# Designing a minibinder for a UspA family protein

The target is a nucleotide-binding universal stress protein of the UspA family from Primorskyibacter flagellatus.

Target sequence: MFTNILVAVDGSEHSRRAVRYASDVAEKYKASLHIVHAPQIEIETLSLGSGSLGVLPTHERIEALGRPVMEKALAWAKDAGHEAEATSILTGDTTESILGYAEQNGVDLIVSGSRGLGNLRGLLQGSISQKLTAHSSCPVLTVR

Starting binder sequence: SEIVRLAEELFRQFPDSEDVRRIVEAVMEAAKGGAGAEDYAARAIELLQRFMARNAGKLSERSRKLLDKLLLQAVDLGKELQRRREAAEANQ

The two are predicted to dock like this:
């Protein structure tokens, strides 16, 4: 049924469980597993001369921010018995970049945690998982 | 200077790009350090980021590293020019 499975991670416990389920499904279907992470970035405001502008981090900095999360996710997948076929540290809007990657790579199942880092206690589902479910053209498995 | 070297290398990689020509011109004016240099540095940063965004996914790894370095150098130059102007104003 599935051939290319994507799991979106942020380093939280919910994403650890998401990786475990995604790995199990990938093993059962002999599917490729893609692990993606969109790091949170900070824009520096710089005042020069008569104006101000926002400065985005370099690509190198964005990769460095995401590397610890990706290393954890790779370890979680290996522990679950199915190593990732591909990994990507995404840039730009989290939902748009995940969905774009999924489309470009023929992903036919997206797996995500129901909540991410910093979500309020008591919320049933975080904003990213809600947006993925609402806008994805393929099935989304949300792991609580 | 390192920023001038990087700007020249960028021009060599994209000799037909009007966007790159404008980036290089802004960098060179900012590097001169005269009147308006901070505005030229701001312009260079803005143009660099726009070029990188427009060409995301089309750039080789080598070009991406060059642009990252040039952006950092342009930001550093702008901050140094600001510090020099503020120091000069404090001594009036």
């Amino acid at each position: 049924m599935f051939t290319n499975i994507l799991v979106a991670v942020d380093g939280s416990e919910h994403s650890r469980r998401a990786v475990r389920y995604a790995s199990d499904v990938a093993e059962k279907y002999k599917a490729s597993l893609h692990i993606v992470h969109a790091p949170q970035i900070e824009i520096e405001t710089l005042s020069l001369g008569s104006g101000s502008l926002g400065v985005l981090p370099t690509h190198e900095r964005i990769e460095a921010l995401g590397r610890p999360v990706m290393e954890k996710a790779l370890a979680w997948a290996k522990d679950a018995g199915h190593e990732a076929e591909a990994t990507s540290i995404l840039t730009g809007d989290t939902t748009e970049s995940i969905l774009g990657y999924a489309e470009q790579n023929g992903v036919d199942l997206i797996v995500s945690g129901s909540r991410g880092l910093g979500n309020l206690r008591g919320l049933l589902q975080g904003s990213i998982s809600q947006k993925l479910t609402a806008h994805s053209s393929c099935p989304v498995l949300t792991v609580r | 200077s390192e920023i001038v070297r990087l700007a020249e290398e960028l021009f060599r990689q994209f000799p037909d790009s009007e966007d790159v020509r404008r980036i290089v011109e802004a960098v060179m004016e900012a590097a001169k350090g005269g009147a308006g240099a901070e505005d030229y540095a701001a312009r260079a940063i803005e143009l660099l980021q726009r070029f990188m965004a427009r060409n995301a996914g089309k750039l080789s790894e080598r070009s991406r590293k060059l642009l990252d370095k040039l952006l950092l150098q342009a930001v550093d130059l702008g901050k140094e020019l600001q510090r020099r102007r503020e120091a000069a104003e404090a001594n009036q």

All structures and outcomes here come from computational prediction, and real binding may differ.

## Helices 3 and 4 along the target's strands and loops

The first mutant combined R64Q and K79Y, both in the binder's helix 4, and was predicted to weaken binding relative to its parent, the starting design. Glutamine rested against target H59 as arginine had. Tyrosine kept the packing on target L46 but turned a salt bridge with target E44 into a hydrogen bond. Losing that charge pairing may have mattered, though neither replacement was tested alone.

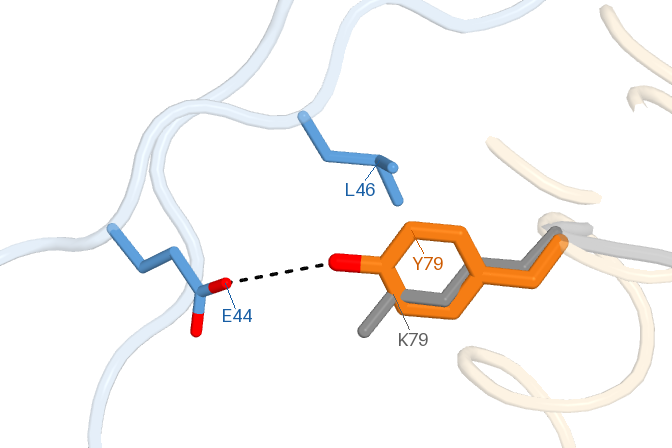
K79Y near target E44 and L46, with the old binder overlaid on the new pose, the old side chain gray, the new one orange and target residues blue. Each close-up shows one of several predicted models, with close polar atoms joined by dashes; a bond that most other predictions lack is treated as absent in the text.

E46Y in helix 3, paired with D68N in helix 4, fell far behind in the prediction. In the parent, E46 only grazed target L53, whereas D68 lay against target T58 and H59 and hydrogen-bonded to H59 and the backbone of H59 and E60. Neutral asparagine may be a poorer partner there than aspartate, but the mutant had no reliable pose in which to check.

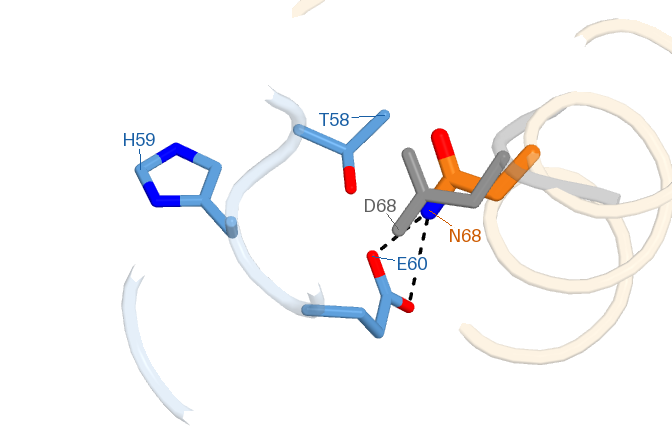
D68N beside target T58, H59 and E60.

Q49W in helix 3 and V75F in helix 4 were together predicted to impair binding severely. Both original residues had touched target V55, and Q49 also hydrogen-bonded to the backbone of target G54 and L56. The mutant's placement was uncertain. Tryptophan cannot reproduce glutamine's combination of donor and acceptor, and two aromatic rings may have crowded the strand.

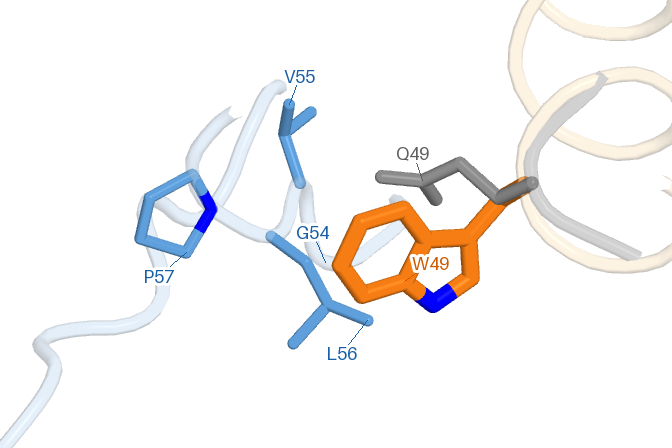
Q49W overlaid on the parent's pose, near target G54, V55, L56 and P57.

A mutant with D39S and A42W, both in helix 3, underperformed badly in silico. D39 had hydrogen-bonded to the side chain and backbone of target S50, in a loop, and A42 had sat against target L48. No dependable complex emerged. Serine might not reach the loop, and tryptophan might not fit where a methyl group had been.

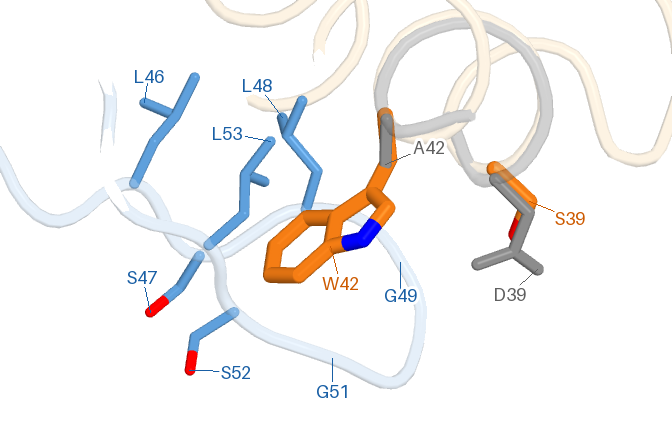
A42W and D39S overlaid on the parent's pose, beside target L46 to G49 and G51 to L53.

Combining D39L with I45W, also in helix 3, was predicted to weaken binding sharply, and left the binder's position unresolved. Leucine's side chain cannot make the hydrogen bonds that D39 made to target S50. Tryptophan is much larger than I45, which had nestled against target L53. Either change could have been responsible.

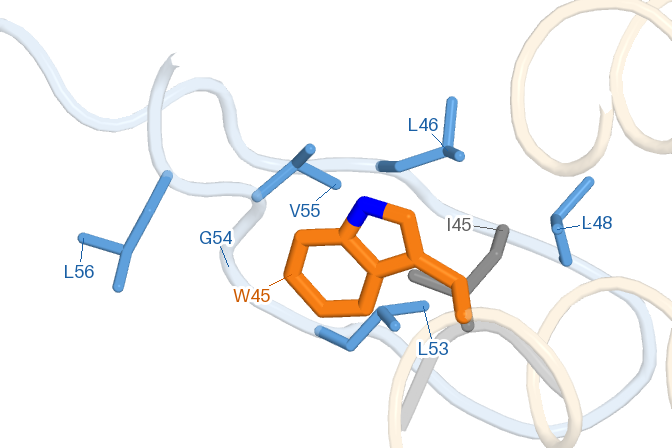
I45W overlaid on the parent's pose, near target L46, L48 and L53 to L56.

D39M, together with L71V in helix 4, came out behind in the prediction. Methionine found no lasting contact to replace the bonds to target S50, and valine merely brushed target V55, as leucine had brushed target L56. The salt bridge from K79 to target E44 also disappeared. A few packing contacts formed elsewhere, but apparently did not make up for the lost polar ones.

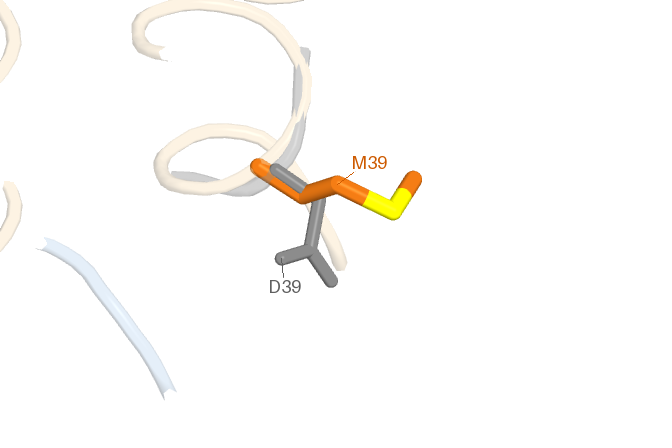
D39M with the old binder overlaid on the new pose and no target residue near enough to draw.

The pair Q49K and D68Y was predicted to impair binding greatly, with no trustworthy arrangement of the two chains. Both original residues had hydrogen-bonded to the target backbone, Q49 at G54 and L56, and D68 at H59 and E60. Lysine lacks glutamine's acceptor oxygen and tyrosine lacks aspartate's charge and compactness, so both anchors may have suffered.

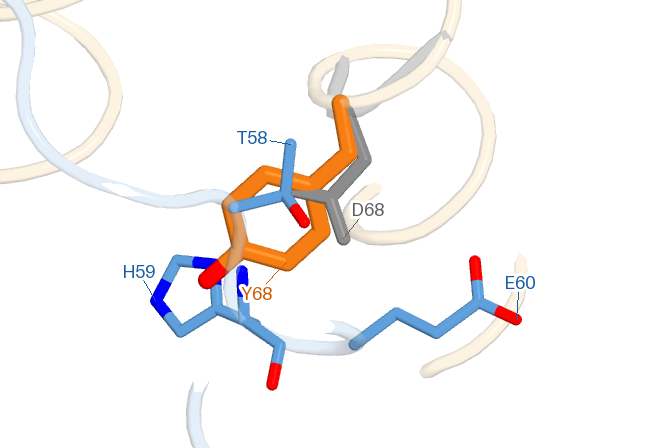
D68Y overlaid on the parent's pose, beside target T58, H59 and E60.

A42L and E46V, a turn apart in helix 3, underperformed in silico. Leucine kept alanine's contact with target L48 and extended to target G51, S52 and L53, while valine, like glutamate before it, hardly reached target L53. The contacts do not explain this result, but they show that touching more of the target need not help. The starting design remained the parent.

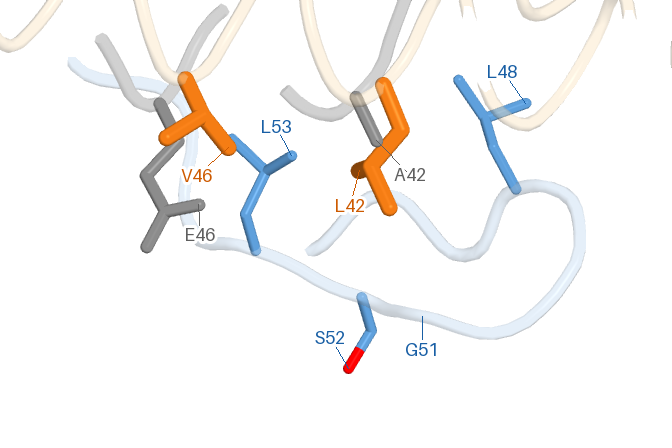
A42L and E46V beside target L48, G51, S52 and L53.

## The binder's loop and its flanking helices

A56Q, in the loop between helices 3 and 4, and L71R were together predicted to strengthen binding. A56 had made no stable contact, but glutamine hydrogen-bonded to the side chain and backbone of target T91. Arginine turned a glancing touch on target L56 into hydrogen bonds to the backbone of target L56 and P57, a loop whose carbonyls suit a long donor. These gains seem to have outweighed D68 losing its packing on target H59 and its bond to target E60. This mutant became the parent.

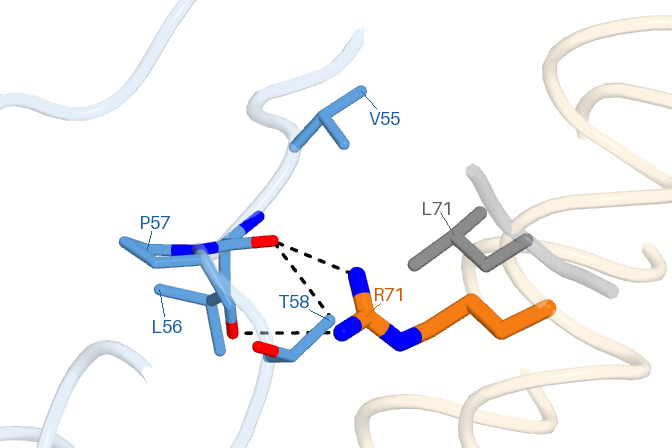
L71R beside target V55, L56, P57 and T58.

With E38R in helix 3 and Q82R in helix 4, the next mutant came out far behind in the prediction. E38 had leaned on target L48 and G49 and hydrogen-bonded to the G49 backbone, while Q82 had bonded to the backbone of target S47. The model could not settle on a pose. Arginine's side chain donates hydrogen bonds but cannot accept them, which may suit this stretch poorly.

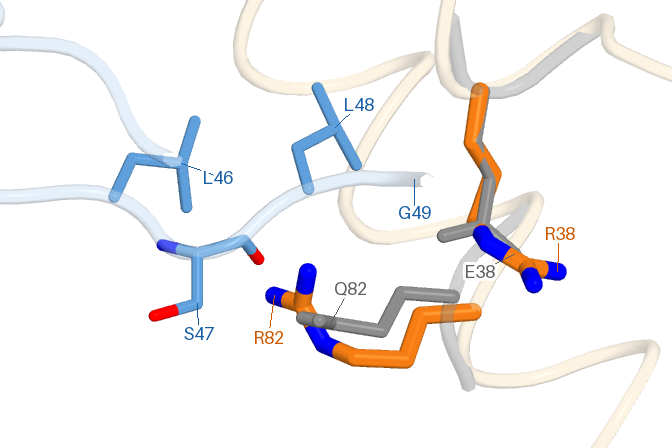
E38R and Q82R overlaid on the parent's pose, near target L46, S47, L48 and G49.

I45L in helix 3 and G78L in helix 4 were predicted to weaken binding substantially, again without a credible complex. I45 had packed against target L53, and G78 had lain just within reach of target L48. The glycine may leave room that the target needs, although the change in branching at position 45 could also have hurt.

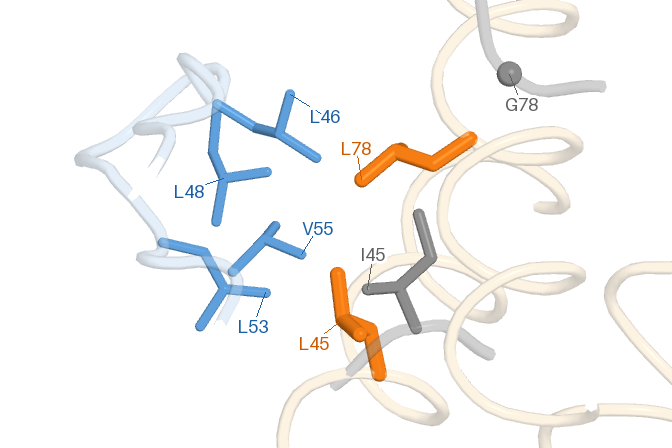
I45L and G78L near target L46, L48, L53 and V55.

A mutant carrying Q56R and R71L underperformed its parent in silico. Arginine at 56 only skimmed target I89 and T91, giving up glutamine's hydrogen bonds, and the restored leucine at 71 lost the bonds to the backbone of target L56 and P57. D68 recovered its earlier contacts, evidently without compensating. This supports the value of Q56 and R71 as a pair without separating their contributions.

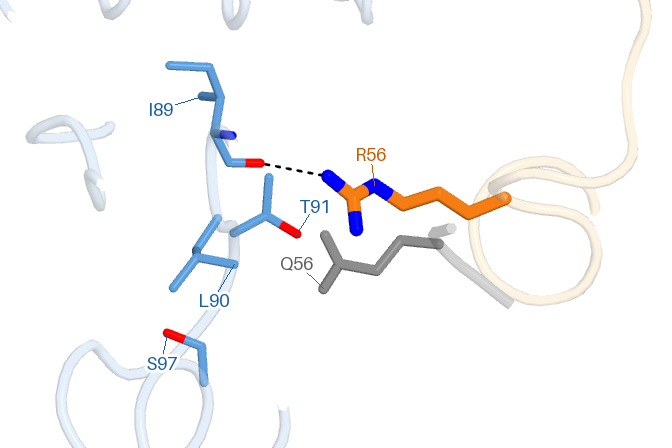
Q56R near target I89, L90, T91 and S97.

The neighboring loop replacements G57F and K58R were predicted to improve binding. Glycine had made no regular contact, whereas phenylalanine settled against target L90, on a strand, and target G100, Y101 and Q104, on a helix. Leucine and tyrosine offer nonpolar surface, and glycine leaves space for a ring. Position 58 stayed marginal to target Q104, so the phenylalanine is the likelier cause, though it was not isolated. Both replacements were carried forward.

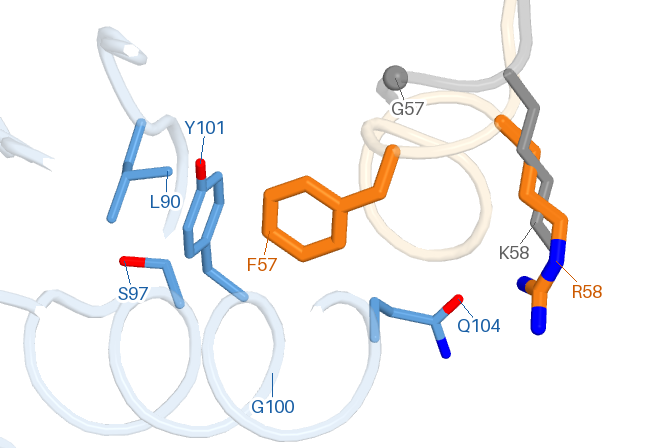
G57F and K58R beside target L90, S97, G100, Y101 and Q104.

E38L combined with F57W came out behind the new parent in the prediction. Leucine still lay on target L48 and G49 but lost the backbone hydrogen bond, and neighboring D39 let go of target S50. Q82 switched its bond from target S47 to G49. Tryptophan stayed on the target's helix and gained a hydrogen bond to Q104, but no longer touched target L90. The cost could have arisen at either site.

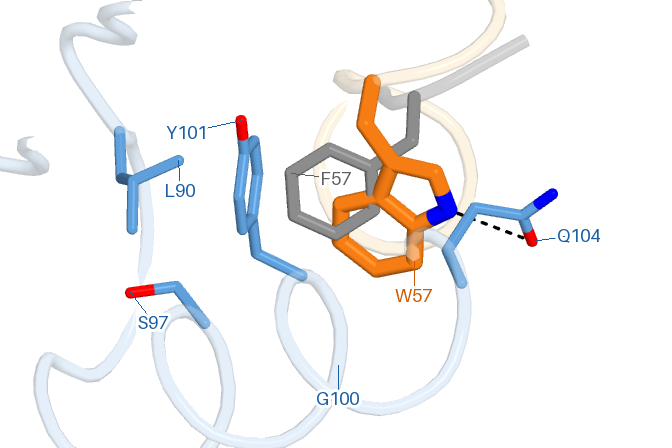
F57W beside target L90, S97, G100, Y101 and Q104.

Introducing Q56L and R64S was predicted to impair binding by a wide margin. Leucine traded the hydrogen bonds to target T91 for packing on target L90, and serine, much shorter than arginine, lost contact with target H59. A plausible reading is that position 56 benefits from a well-placed polar group and position 64 needs reach.

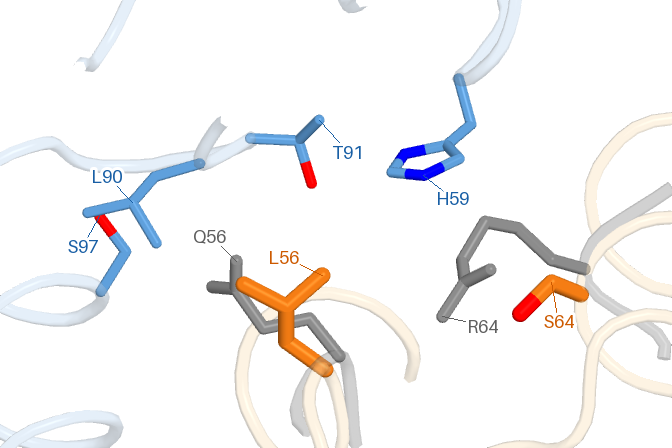
Q56L and R64S near target H59, L90, T91 and S97.

A53L in helix 3, joined by R64K, outperformed the parent in silico and was kept. Alanine had not engaged the target consistently, but leucine packed against target L56 and T91, plausibly filling unused space. Lysine preserved arginine's contact with target H59, and binder E61 gained a hydrogen bond to that histidine. The gain came despite Q56 retaining only its backbone bond to target T91 and V75 leaving target V55.

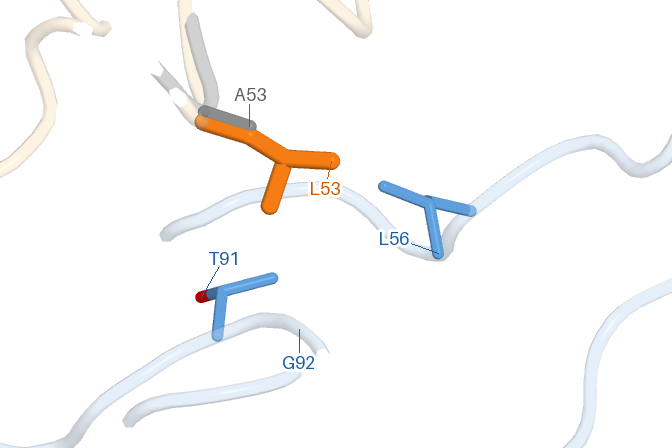
A53L beside target L56, T91 and G92.

## The assembled interface

The best design carried A53L, A56Q, G57F, K58R, R64K and L71R. It came out far ahead of the starting design in the prediction, with a confidently modelled interface.

Final binder sequence: SEIVRLAEELFRQFPDSEDVRRIVEAVMEAAKGGAGAEDYAARAIELLQRFMLRNQFRLSERSKKLLDKLRLQAVDLGKELQRRREAAEANQ

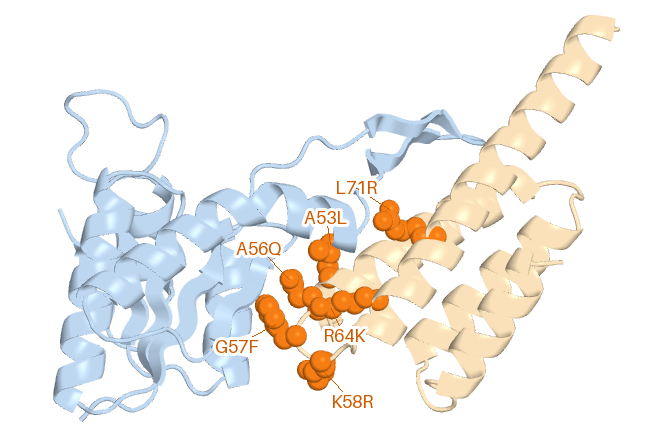
The whole final complex, with the target pale blue, the binder pale orange and side chains that differ from the start as orange spheres.

## What this target wants from a binder

The predictions favor polar side chains that hydrogen-bond to the target's backbone. Binder E38 and D39 held target G49 and S50, Q82 held S47, Q49 held G54 and L56, R71 held L56 and P57, D68 held H59, and Q56 held T91. Every mutant that replaced one of these fell behind, although each also carried a second replacement.

Between these anchors, the predictions favor compact nonpolar packing: binder A42 on target L48, I45 on target L53, L72 on target T58, and the binder's L53 on target L56 and T91. Long side chains appear to suit positions 64 and 79, where lysines lay against target H59 and L46. The place for a ring appears to be position 57, where phenylalanine spanned target L90, G100, Y101 and Q104.

The same results argue against aromatic bulk at binder positions 42, 45, 49 and 75, filling in G78, shortening position 64 to serine, or swapping polar anchors for hydrophobic residues. The designs that came out ahead kept the original helical anchors and added contacts from positions that had been doing little.